Engineer: The target is BgtE-5929 from Blumeria: MRLLRLASIIALHGHLVTVSSYNYYRCLSGVRFPKAKIHLLGTQIRNKADGHRIKYIDIEDGMPIYEFDTQVINNVRHLYLIKANLATEALWVMEEINEVRKYCNPT

The starting nanobody, numbered sequentially along its chain, is: QVQLQESGGGLVQTGGSLRLSCKASGRTSGLVAMAWSRQAPGKQREFVASINWDNGRTYYSGSVKGRFTVSRDNAKETVYLQMNDLKPEDSAVYYCAAFVVRTRGDNNWLDVYWGRGTQVTVSS

Backbone model:
């Protein structure tokens, strides 16, 4: 692929990527979730509404944890979790691999 | 559908101890955890400690770890908070919470019930 064509695609998609590149949660594995999707899941949780399939799995620090996605990468199960503060609208996104939970960072 | 009754609050001197209790009653089927939170004047309510009902796993905020112990009596449906080495910054209304899982549609949701709270005041 030629550099000029990549530059044009990157420049157009780079404008779109730059606009949206600060709108993700990025997990340590490199998996990303749009903040808009996480926000919608948070609204679903707060309203206890039908929509995306989510599953209560645990509670930590008085905050419930819901599984919203599962991926299998190289025969290793990755769980994707939302931890919700019941007193506010605050949410945290986590990646669980081999029973170890790590936060995903908003970009 | 779940009622929570806190007890054991009061006035205590710095370095002292108190033991809070909270009894859950009513429709407690689906109970998965009980917790303690607190709210001091002018501050947001903050998590203190919790205990998972089935496996007994405990969680503590950093500010109370090593000084407070949460425990349960499953037969009495009661959670306790043993508060040792109390400090003036521990003064707050302490609230009990019960966490109950309900199935609604295709999802399991966590419902939370709160008690009315009990005042803890630690004097210098």
């Amino acid at each position: 692929m030629r550099l000029l064509r990549l530059a044009s695609i990157i420049a157009l998609h780079g404008h779109l990527v730059t606009v949206s590149s600060y709108n993700y949660y990025r997990c340590l594995s490199g998996v990303r979730f749009p903040k808009a999707k996480i926000h919608l899941l948070g609204t679903q949780i707060r309203n206890k509404a039908d929509g995306h399939r989510i599953k209560y799995i645990d509670i930590e620090d008085g905050m419930p944890i819901y599984e919203f996605d599962t991926q299998v990468i190289n025969n290793v199960r990755h769980l994707y979790l939302i931890k919700a503060n019941l007193a506010t609208e605050a949410l945290w996104v986590m990646e669980e691999i081999n029973e170890v939970r790590k936060y995903c960072n908003p970009t | 559908q779940v009622q929570l009754q806190e007890s054991g609050g009061g006035l205590v001197q710095t370095g002292g101890s108190l033991r809070l209790s909270c009894k859950a009653s009513g429709r407690t089927s689906g109970l998965v955890a009980m917790a303690w939170s607190r709210q001091a004047p002018g501050k947001q309510r903050e998590f203190v400690a919790s205990i998972n009902w089935d496996n007994g796993r405990t969680y503590y905020s950093g500010s109370v770890k090593g000084r407070f112990t949460v425990s349960r009596d499953n037969a009495k449906e009661t959670v306790y908070l043993q508060m040792n080495d109390l400090k003036p910054e521990d003064s707050a209304v302490y609230y009990c919470a019960a966490f109950v899982v309900r199935t609604r549609g295709d999802n399991n949701w966590l419902d939370v019930y709160w008690g009315r709270g009990t005042q803890v005041t630690v004097s210098s």

Analyst: Every structure and binding outcome here is a computed prediction, not a measurement.

Engineer: In the first trial, does binding go down after the W109S mutation?

Analyst: Yes, it is predicted to go down. The binder's W109, in CDR3, lies against target Q44, I45, K48, A49 and I54. With serine, the binder cannot be placed with confidence. A small polar side chain probably cannot cover the surface that the broad indole ring does.

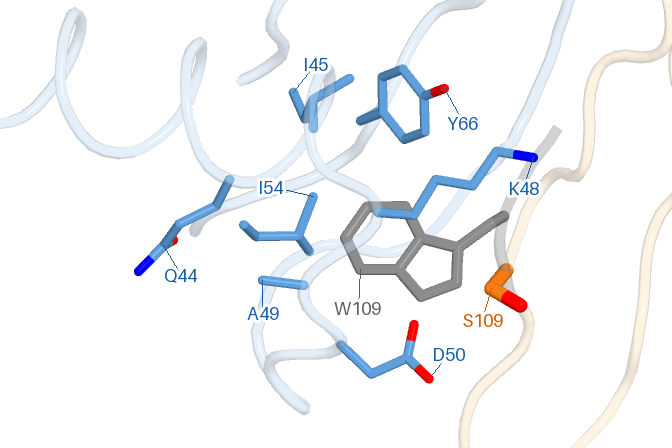
W109S near target Q44, I45, K48, A49 and I54, with the old side chain gray, the new one orange and target residues blue. The close-ups each come from a single predicted structure, whose polar contacts are dashed; the text goes by what most predictions agree on, which may be fewer bonds.

Engineer: Is D106F expected to enhance or reduce affinity?

Analyst: It is expected to do neither, so the parent stays. Aspartate and phenylalanine at this CDR3 position both only graze target D50 and R53, suggesting that a ring finds little to bury itself against. Binder framework residue F47 also loses contact with target G62.

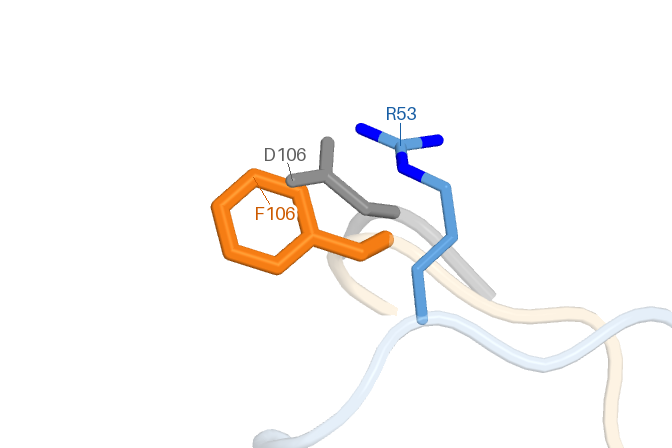
D106F beside target R53.

Engineer: How would a binder carrying N107L fare against the parent?

Analyst: Likely worse. N107 in CDR3 hydrogen-bonds to the backbone of target I54, which leucine's side chain cannot do. The site may prefer a polar amide, but the mutant has no reliable modelled pose to confirm that.

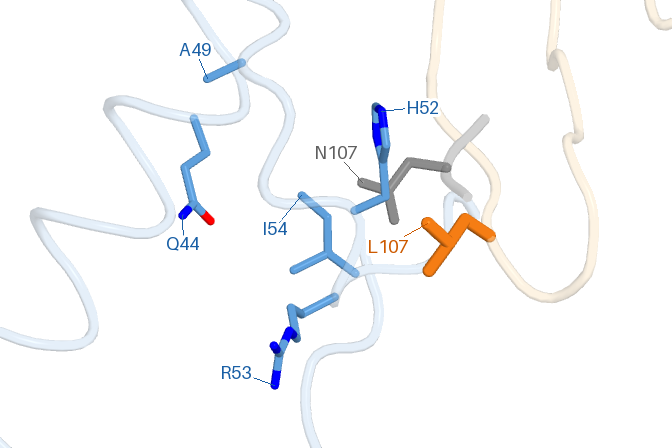
N107L among target Q44, A49, H52, R53 and I54.

Engineer: Give a verdict on L110S: tighter, looser or the same?

Analyst: Looser, by prediction. L110 in CDR3 rests on target Y56 and P64, while its backbone hydrogen-bonds to target Y66. Serine leaves the binding geometry uncertain, plausibly because it removes the nonpolar surface that meets those two rings.

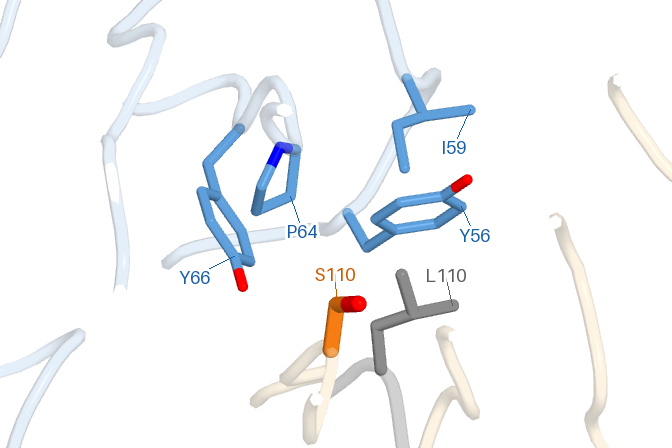
L110S with target Y56, I59, P64 and Y66.

Engineer: And L110V: good or bad for binding?

Analyst: Good, with a large rise in predicted affinity. Valine keeps the contacts with target Y56 and P64 and the backbone bond to Y66, and adds target L86, while binder F47 loses target G62. A compact, branched hydrophobe seems to fit this spot better. L110V becomes the parent.

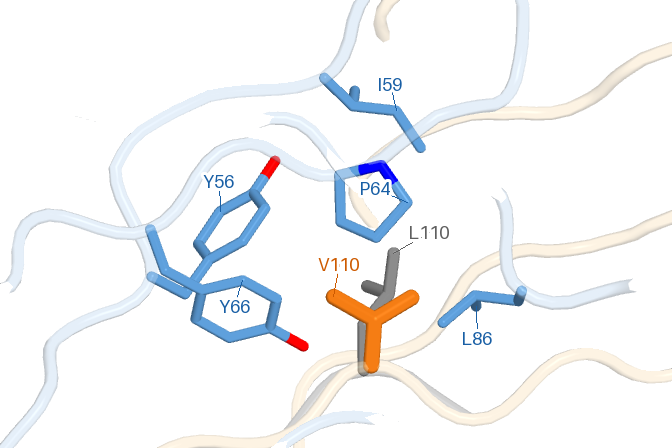
L110V with target Y56, I59, P64, Y66 and L86.

Engineer: Can N108R be regarded as beneficial?

Analyst: No, on this parent it is predicted to be inconsequential, and it is not kept. Either side chain at this CDR3 position only brushes target Y56 and Y66. Neighbouring binder N107 gains packing against target I54, to no evident benefit.

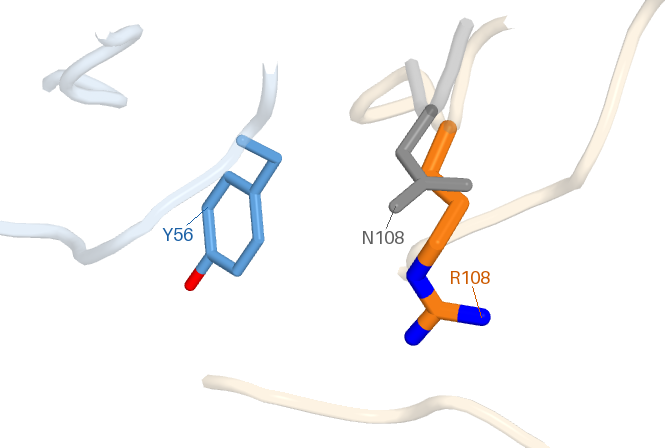
N108R beside target Y56.

Engineer: Does binding drop after Y59W?

Analyst: No, predicted binding stays level and the parent stands. At this CDR2 position, tryptophan lies against target E60 and D61 just as tyrosine does, so either ring appears to serve. Binder R57 gains a salt bridge to target E60 and binder N107 packs against target I54, without shifting the outcome.

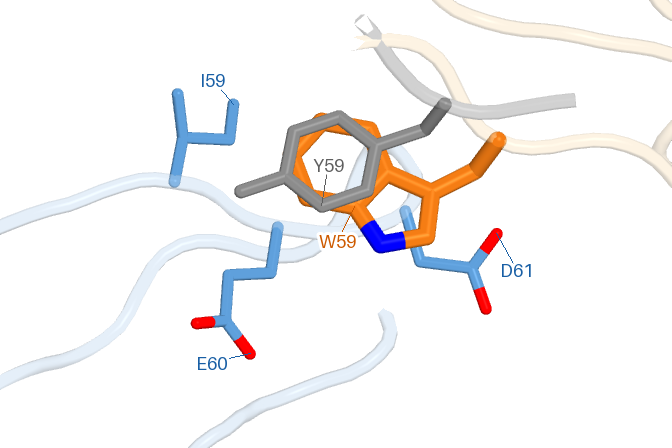
Y59W with target I59, E60 and D61.

Engineer: Should V32A/N52D enhance or reduce affinity?

Analyst: It is expected to reduce it greatly. In the parent, V32 in CDR1 touches target Y56, and N52 in CDR2 hydrogen-bonds to the backbone of target I59. No dependable pose emerges for the pair. Alanine offers less packing surface, and aspartate brings negative charge toward target D58 and E60, but this trial cannot separate those possible causes.

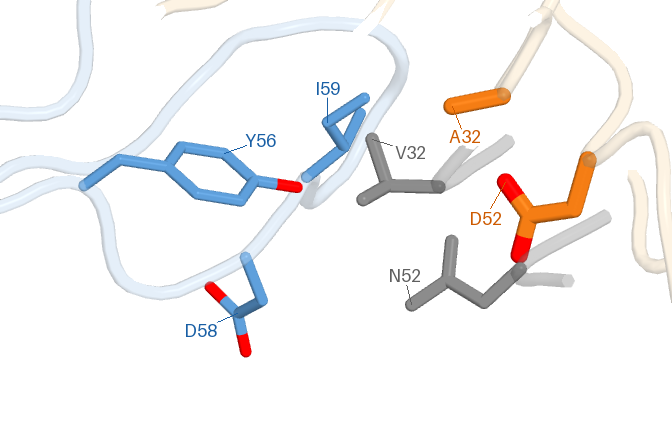
V32A/N52D with target Y56, D58 and I59.

Engineer: Were the binder to carry F99Y/V101L, how would it compare?

Analyst: It is predicted to beat the parent, and both CDR3 mutations are carried forward. Tyrosine keeps phenylalanine's contacts with target I59 and G62, leucine keeps valine's with target Y56, and binder R104 now leans on target K48. The slightly larger side chains may fill the interface better, though neither can be credited alone.

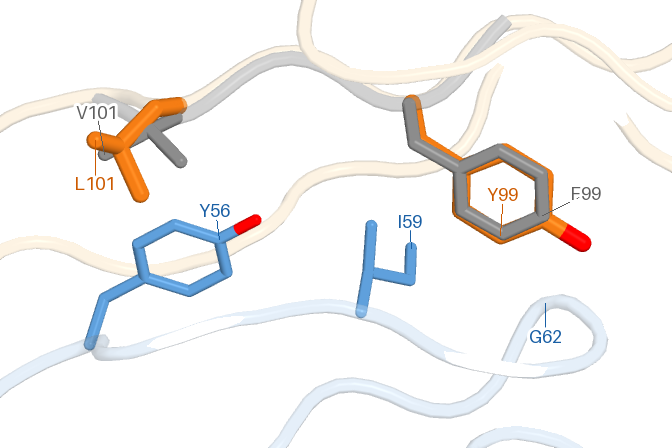
F99Y/V101L with target Y56, I59 and G62.

Engineer: What is the verdict on N52S/Y59D?

Analyst: Looser in the prediction. Serine loses the binder's N52 bond to the backbone of target I59. Aspartate still touches target E60 and bonds to the backbone of D61, but sits near D61's own negative charge. Binder F47, R57 and Y99 gain contacts, while R104 loses target K48 and W109 loses target Q44 and I45. The lost bond, the repulsion or both could be responsible.

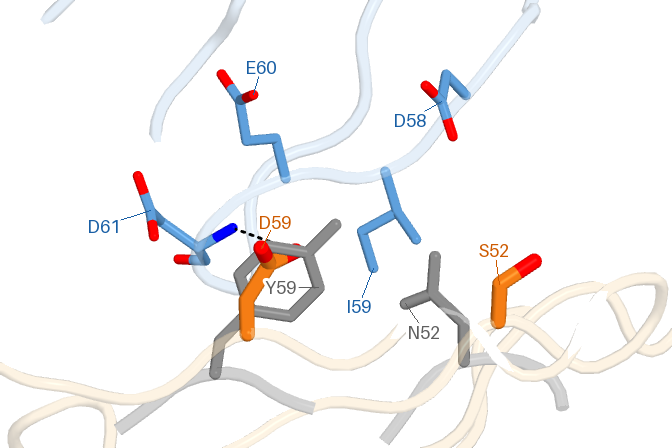
N52S/Y59D with target D58, I59, E60 and D61.

Engineer: Is R104V good or bad for binding?

Analyst: Neither, really. Predicted binding holds steady, and the parent stays. This CDR3 arginine rests against target K48, whereas valine only skims K48 and D50. Binder Y99 picks up target L86, and binder W109 bonds to the backbone of target K48, which may compensate.

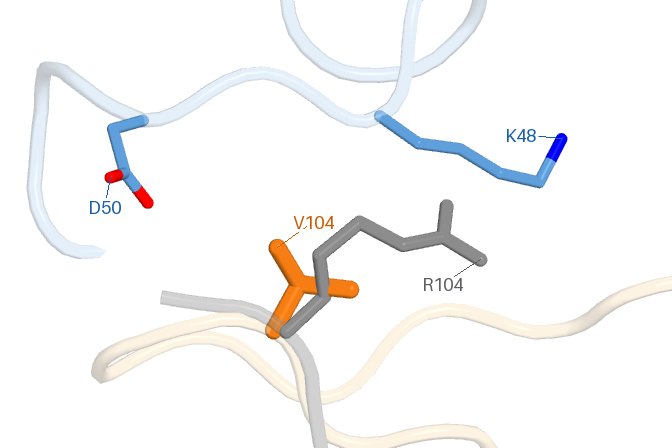
R104V near target K48 and D50.

Engineer: Does R104T count as beneficial?

Analyst: No, it is modelled as inconsequential and is not kept. Threonine likewise gives up the packing against target K48, and binder Y99 again reaches target L86. With charged, nonpolar and polar side chains faring alike, binder position 104 looks tolerant.

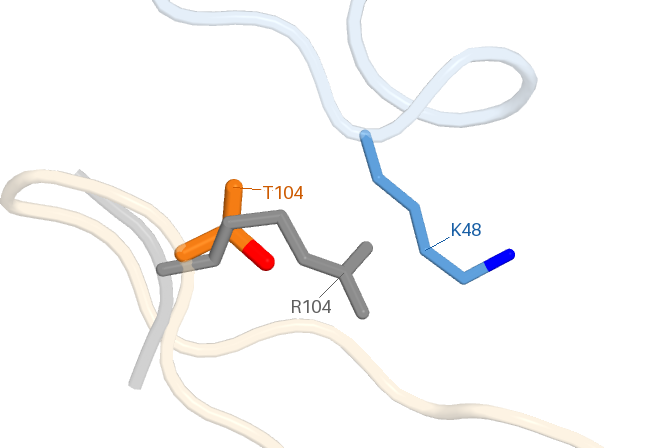
R104T near target K48.

Engineer: Does binding go down with N107D?

Analyst: Yes, predicted binding falls sharply. Asparagine packs against target I54 and bonds to its backbone. Aspartate does neither and lies close to target D50, so charge repulsion is a likely cause. Binder W109 also loses target Q44 and I45, and binder R104 loses target K48. New bonds from binder Y99 and N108 to the target backbone do not rescue it.

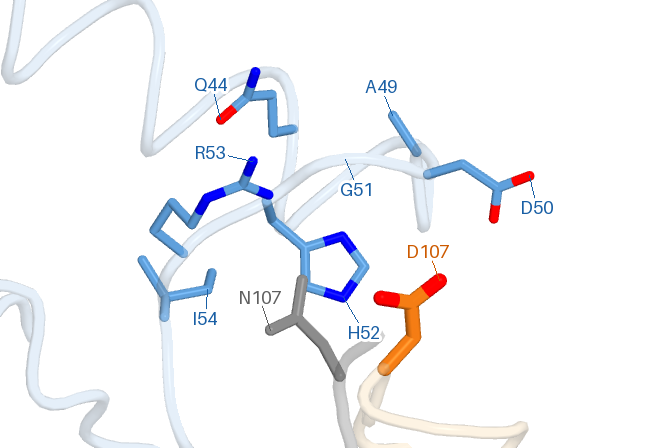
N107D among target A49, D50, H52, R53 and I54.

Engineer: Is Y99N expected to raise or lower affinity?

Analyst: It is expected to lower it. Tyrosine spans target I59 and G62, whereas asparagine reaches only I59, and binder N107 loses its bond to target I54. The broad aromatic face probably covers this stretch better than a short amide.

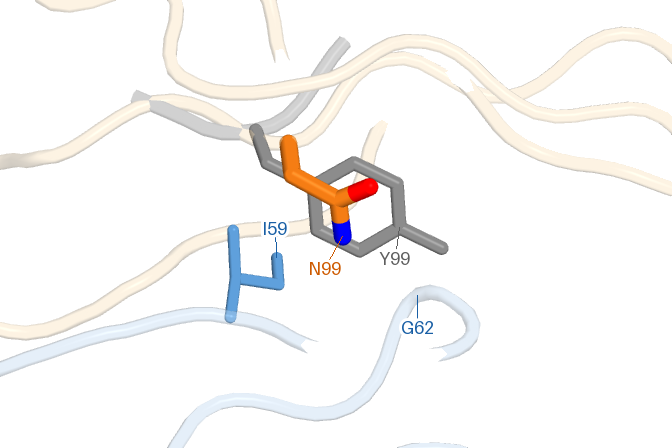
Y99N with target I59 and G62.

Engineer: How would V32A fare on its own?

Analyst: Likely far worse than the parent. Valine here touches both target Y56 and I59, while alanine retains only Y56. Binder F47, N52 and Y99 gain contacts, but R104 loses target K48 and W109 loses target Q44. Valine's two extra carbons appear important for bridging the hydrophobic patch, so this mutation might suffice to explain the V32A/N52D result.

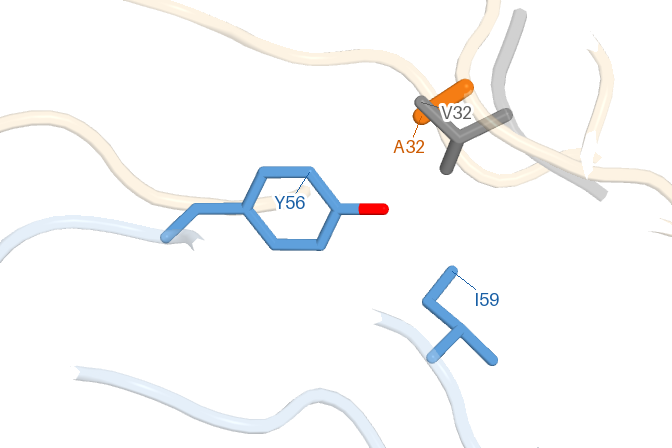
V32A with target Y56 and I59.

Engineer: Tighter, looser or the same with Y99Q?

Analyst: Much looser, as modelled. Glutamine keeps the contacts with target I59 and G62 and even adds a hydrogen bond to the G62 backbone, so the contacts do not explain the drop. Taken with Y99N, it suggests that an amide is a poor substitute for a ring here.

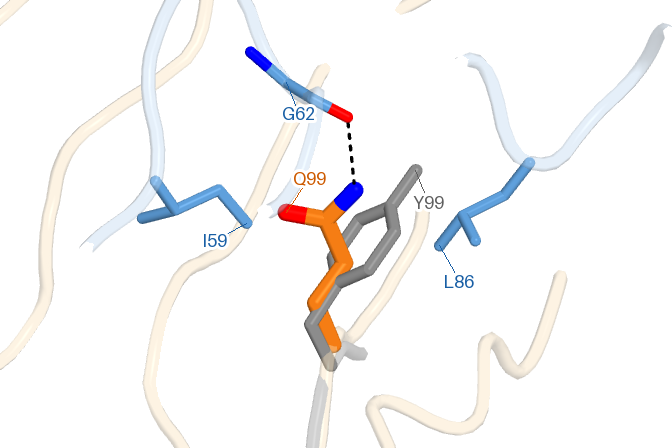
Y99Q with target I59, G62 and L86.

Engineer: What about N108R on the current parent: good or bad?

Analyst: Good. Predicted affinity rises, and this becomes the parent. Arginine, like asparagine, hardly meets target Y56 and Y66. Binder Y99 gains target L86, and binder N107 loses its bond to target I54, which does not clearly account for the gain. The same mutation is neutral without F99Y/V101L, so its effect seems to depend on the rest of the loop.

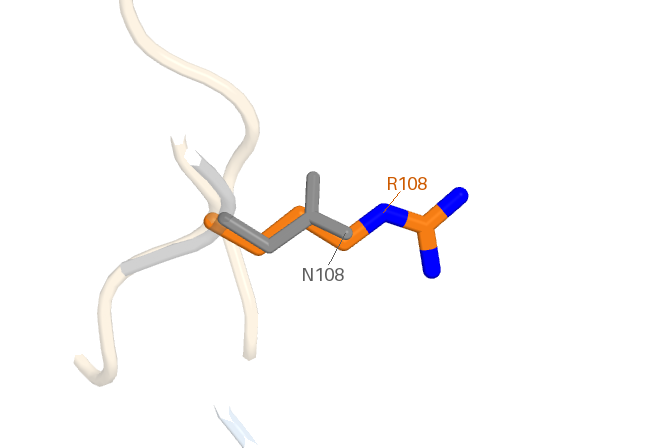
N108R, with no target residue close enough to be drawn.

Engineer: Can R108S be regarded as helpful for engaging the target?

Analyst: No, it is predicted to be detrimental. Unlike arginine, the serine residue hydrogen-bonds to the target backbone at I54 and Y56, and binder R104 and N107 gain polar contacts too. However, binder W109 loses target Q44 and I54, and R104 stops packing against target K48. That packing may be worth more than the added bonds.

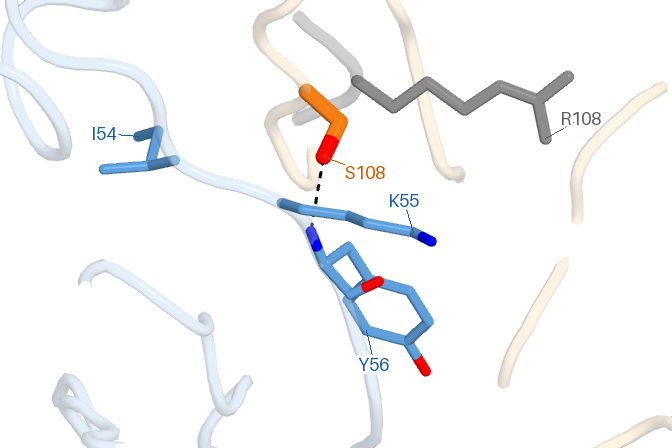
R108S with target I54, K55 and Y56.

Engineer: Does binding fall after S50H/R108F?

Analyst: Yes, steeply in the prediction. Binder S50 in CDR2 only grazes target D61 and G62, while histidine presses against target I59 and D61 and bonds to the G62 backbone. Binder F108 gains a backbone bond to target Y66, and binder Y99 loses target L86. The contacts do not explain so large a drop, and neither mutation can be blamed alone.

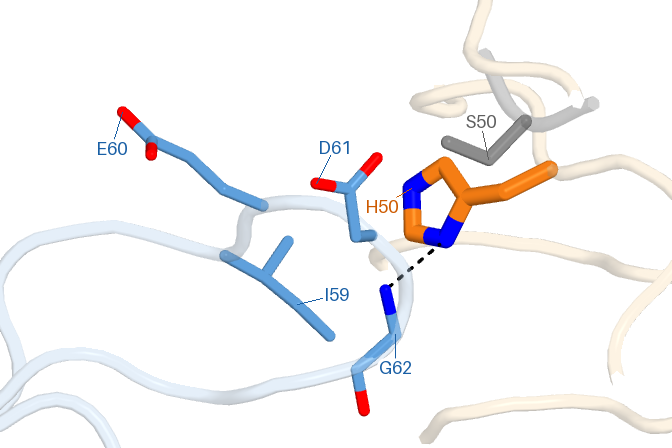
S50H with target I59, E60, D61 and G62.

Engineer: Which design comes out best overall?

Analyst: The one carrying F99Y/V101L/N108R/L110V, which has a confidently modelled interface and is predicted to bind far better than the start: QVQLQESGGGLVQTGGSLRLSCKASGRTSGLVAMAWSRQAPGKQREFVASINWDNGRTYYSGSVKGRFTVSRDNAKETVYLQMNDLKPEDSAVYYCAAYVLRTRGDNRWVDVYWGRGTQVTVSS

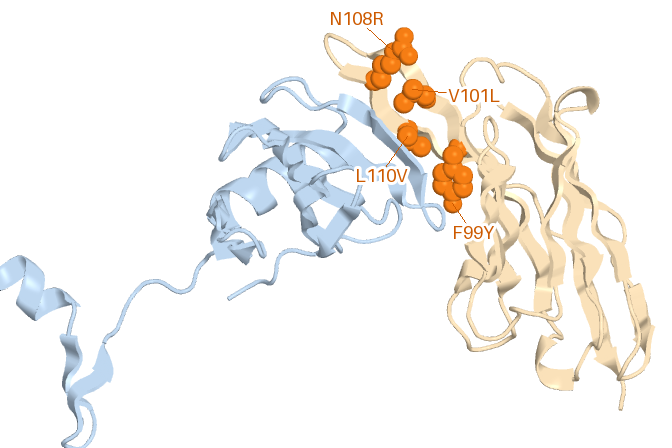
The final complex, with the target pale blue, the binder pale orange and the side chains that differ from the start as orange spheres.

Engineer: What does this target want from a binder?

Analyst: The predictions favor well-fitted hydrophobic side chains over target Y56, I59, P64 and L86. On the binder, that means valine rather than alanine at 32, valine over leucine or serine at 110, and an aromatic ring at 99, with Y99 and L101 supported as a pair. They also favor binder W109 spread across target Q44, I45, K48, I54 and Y66, and asparagine at binder 107. Arginine is preferred at binder 108 alongside Y99 and L101, for unclear reasons. Binder D111 forms a salt bridge with target K48, though no trial tests it. Binder positions 104 and 106 tolerate the mutations tried, and 59 accepts tyrosine or tryptophan.

The predictions disfavor stripping the packing residues down to alanine or polar side chains, and adding negative charge near target D50. The same may hold near target D58, E60 and D61, although that evidence comes only from paired mutations. They give no reason to trade packing for extra hydrogen bonds, since several designs gain such bonds and still fare worse.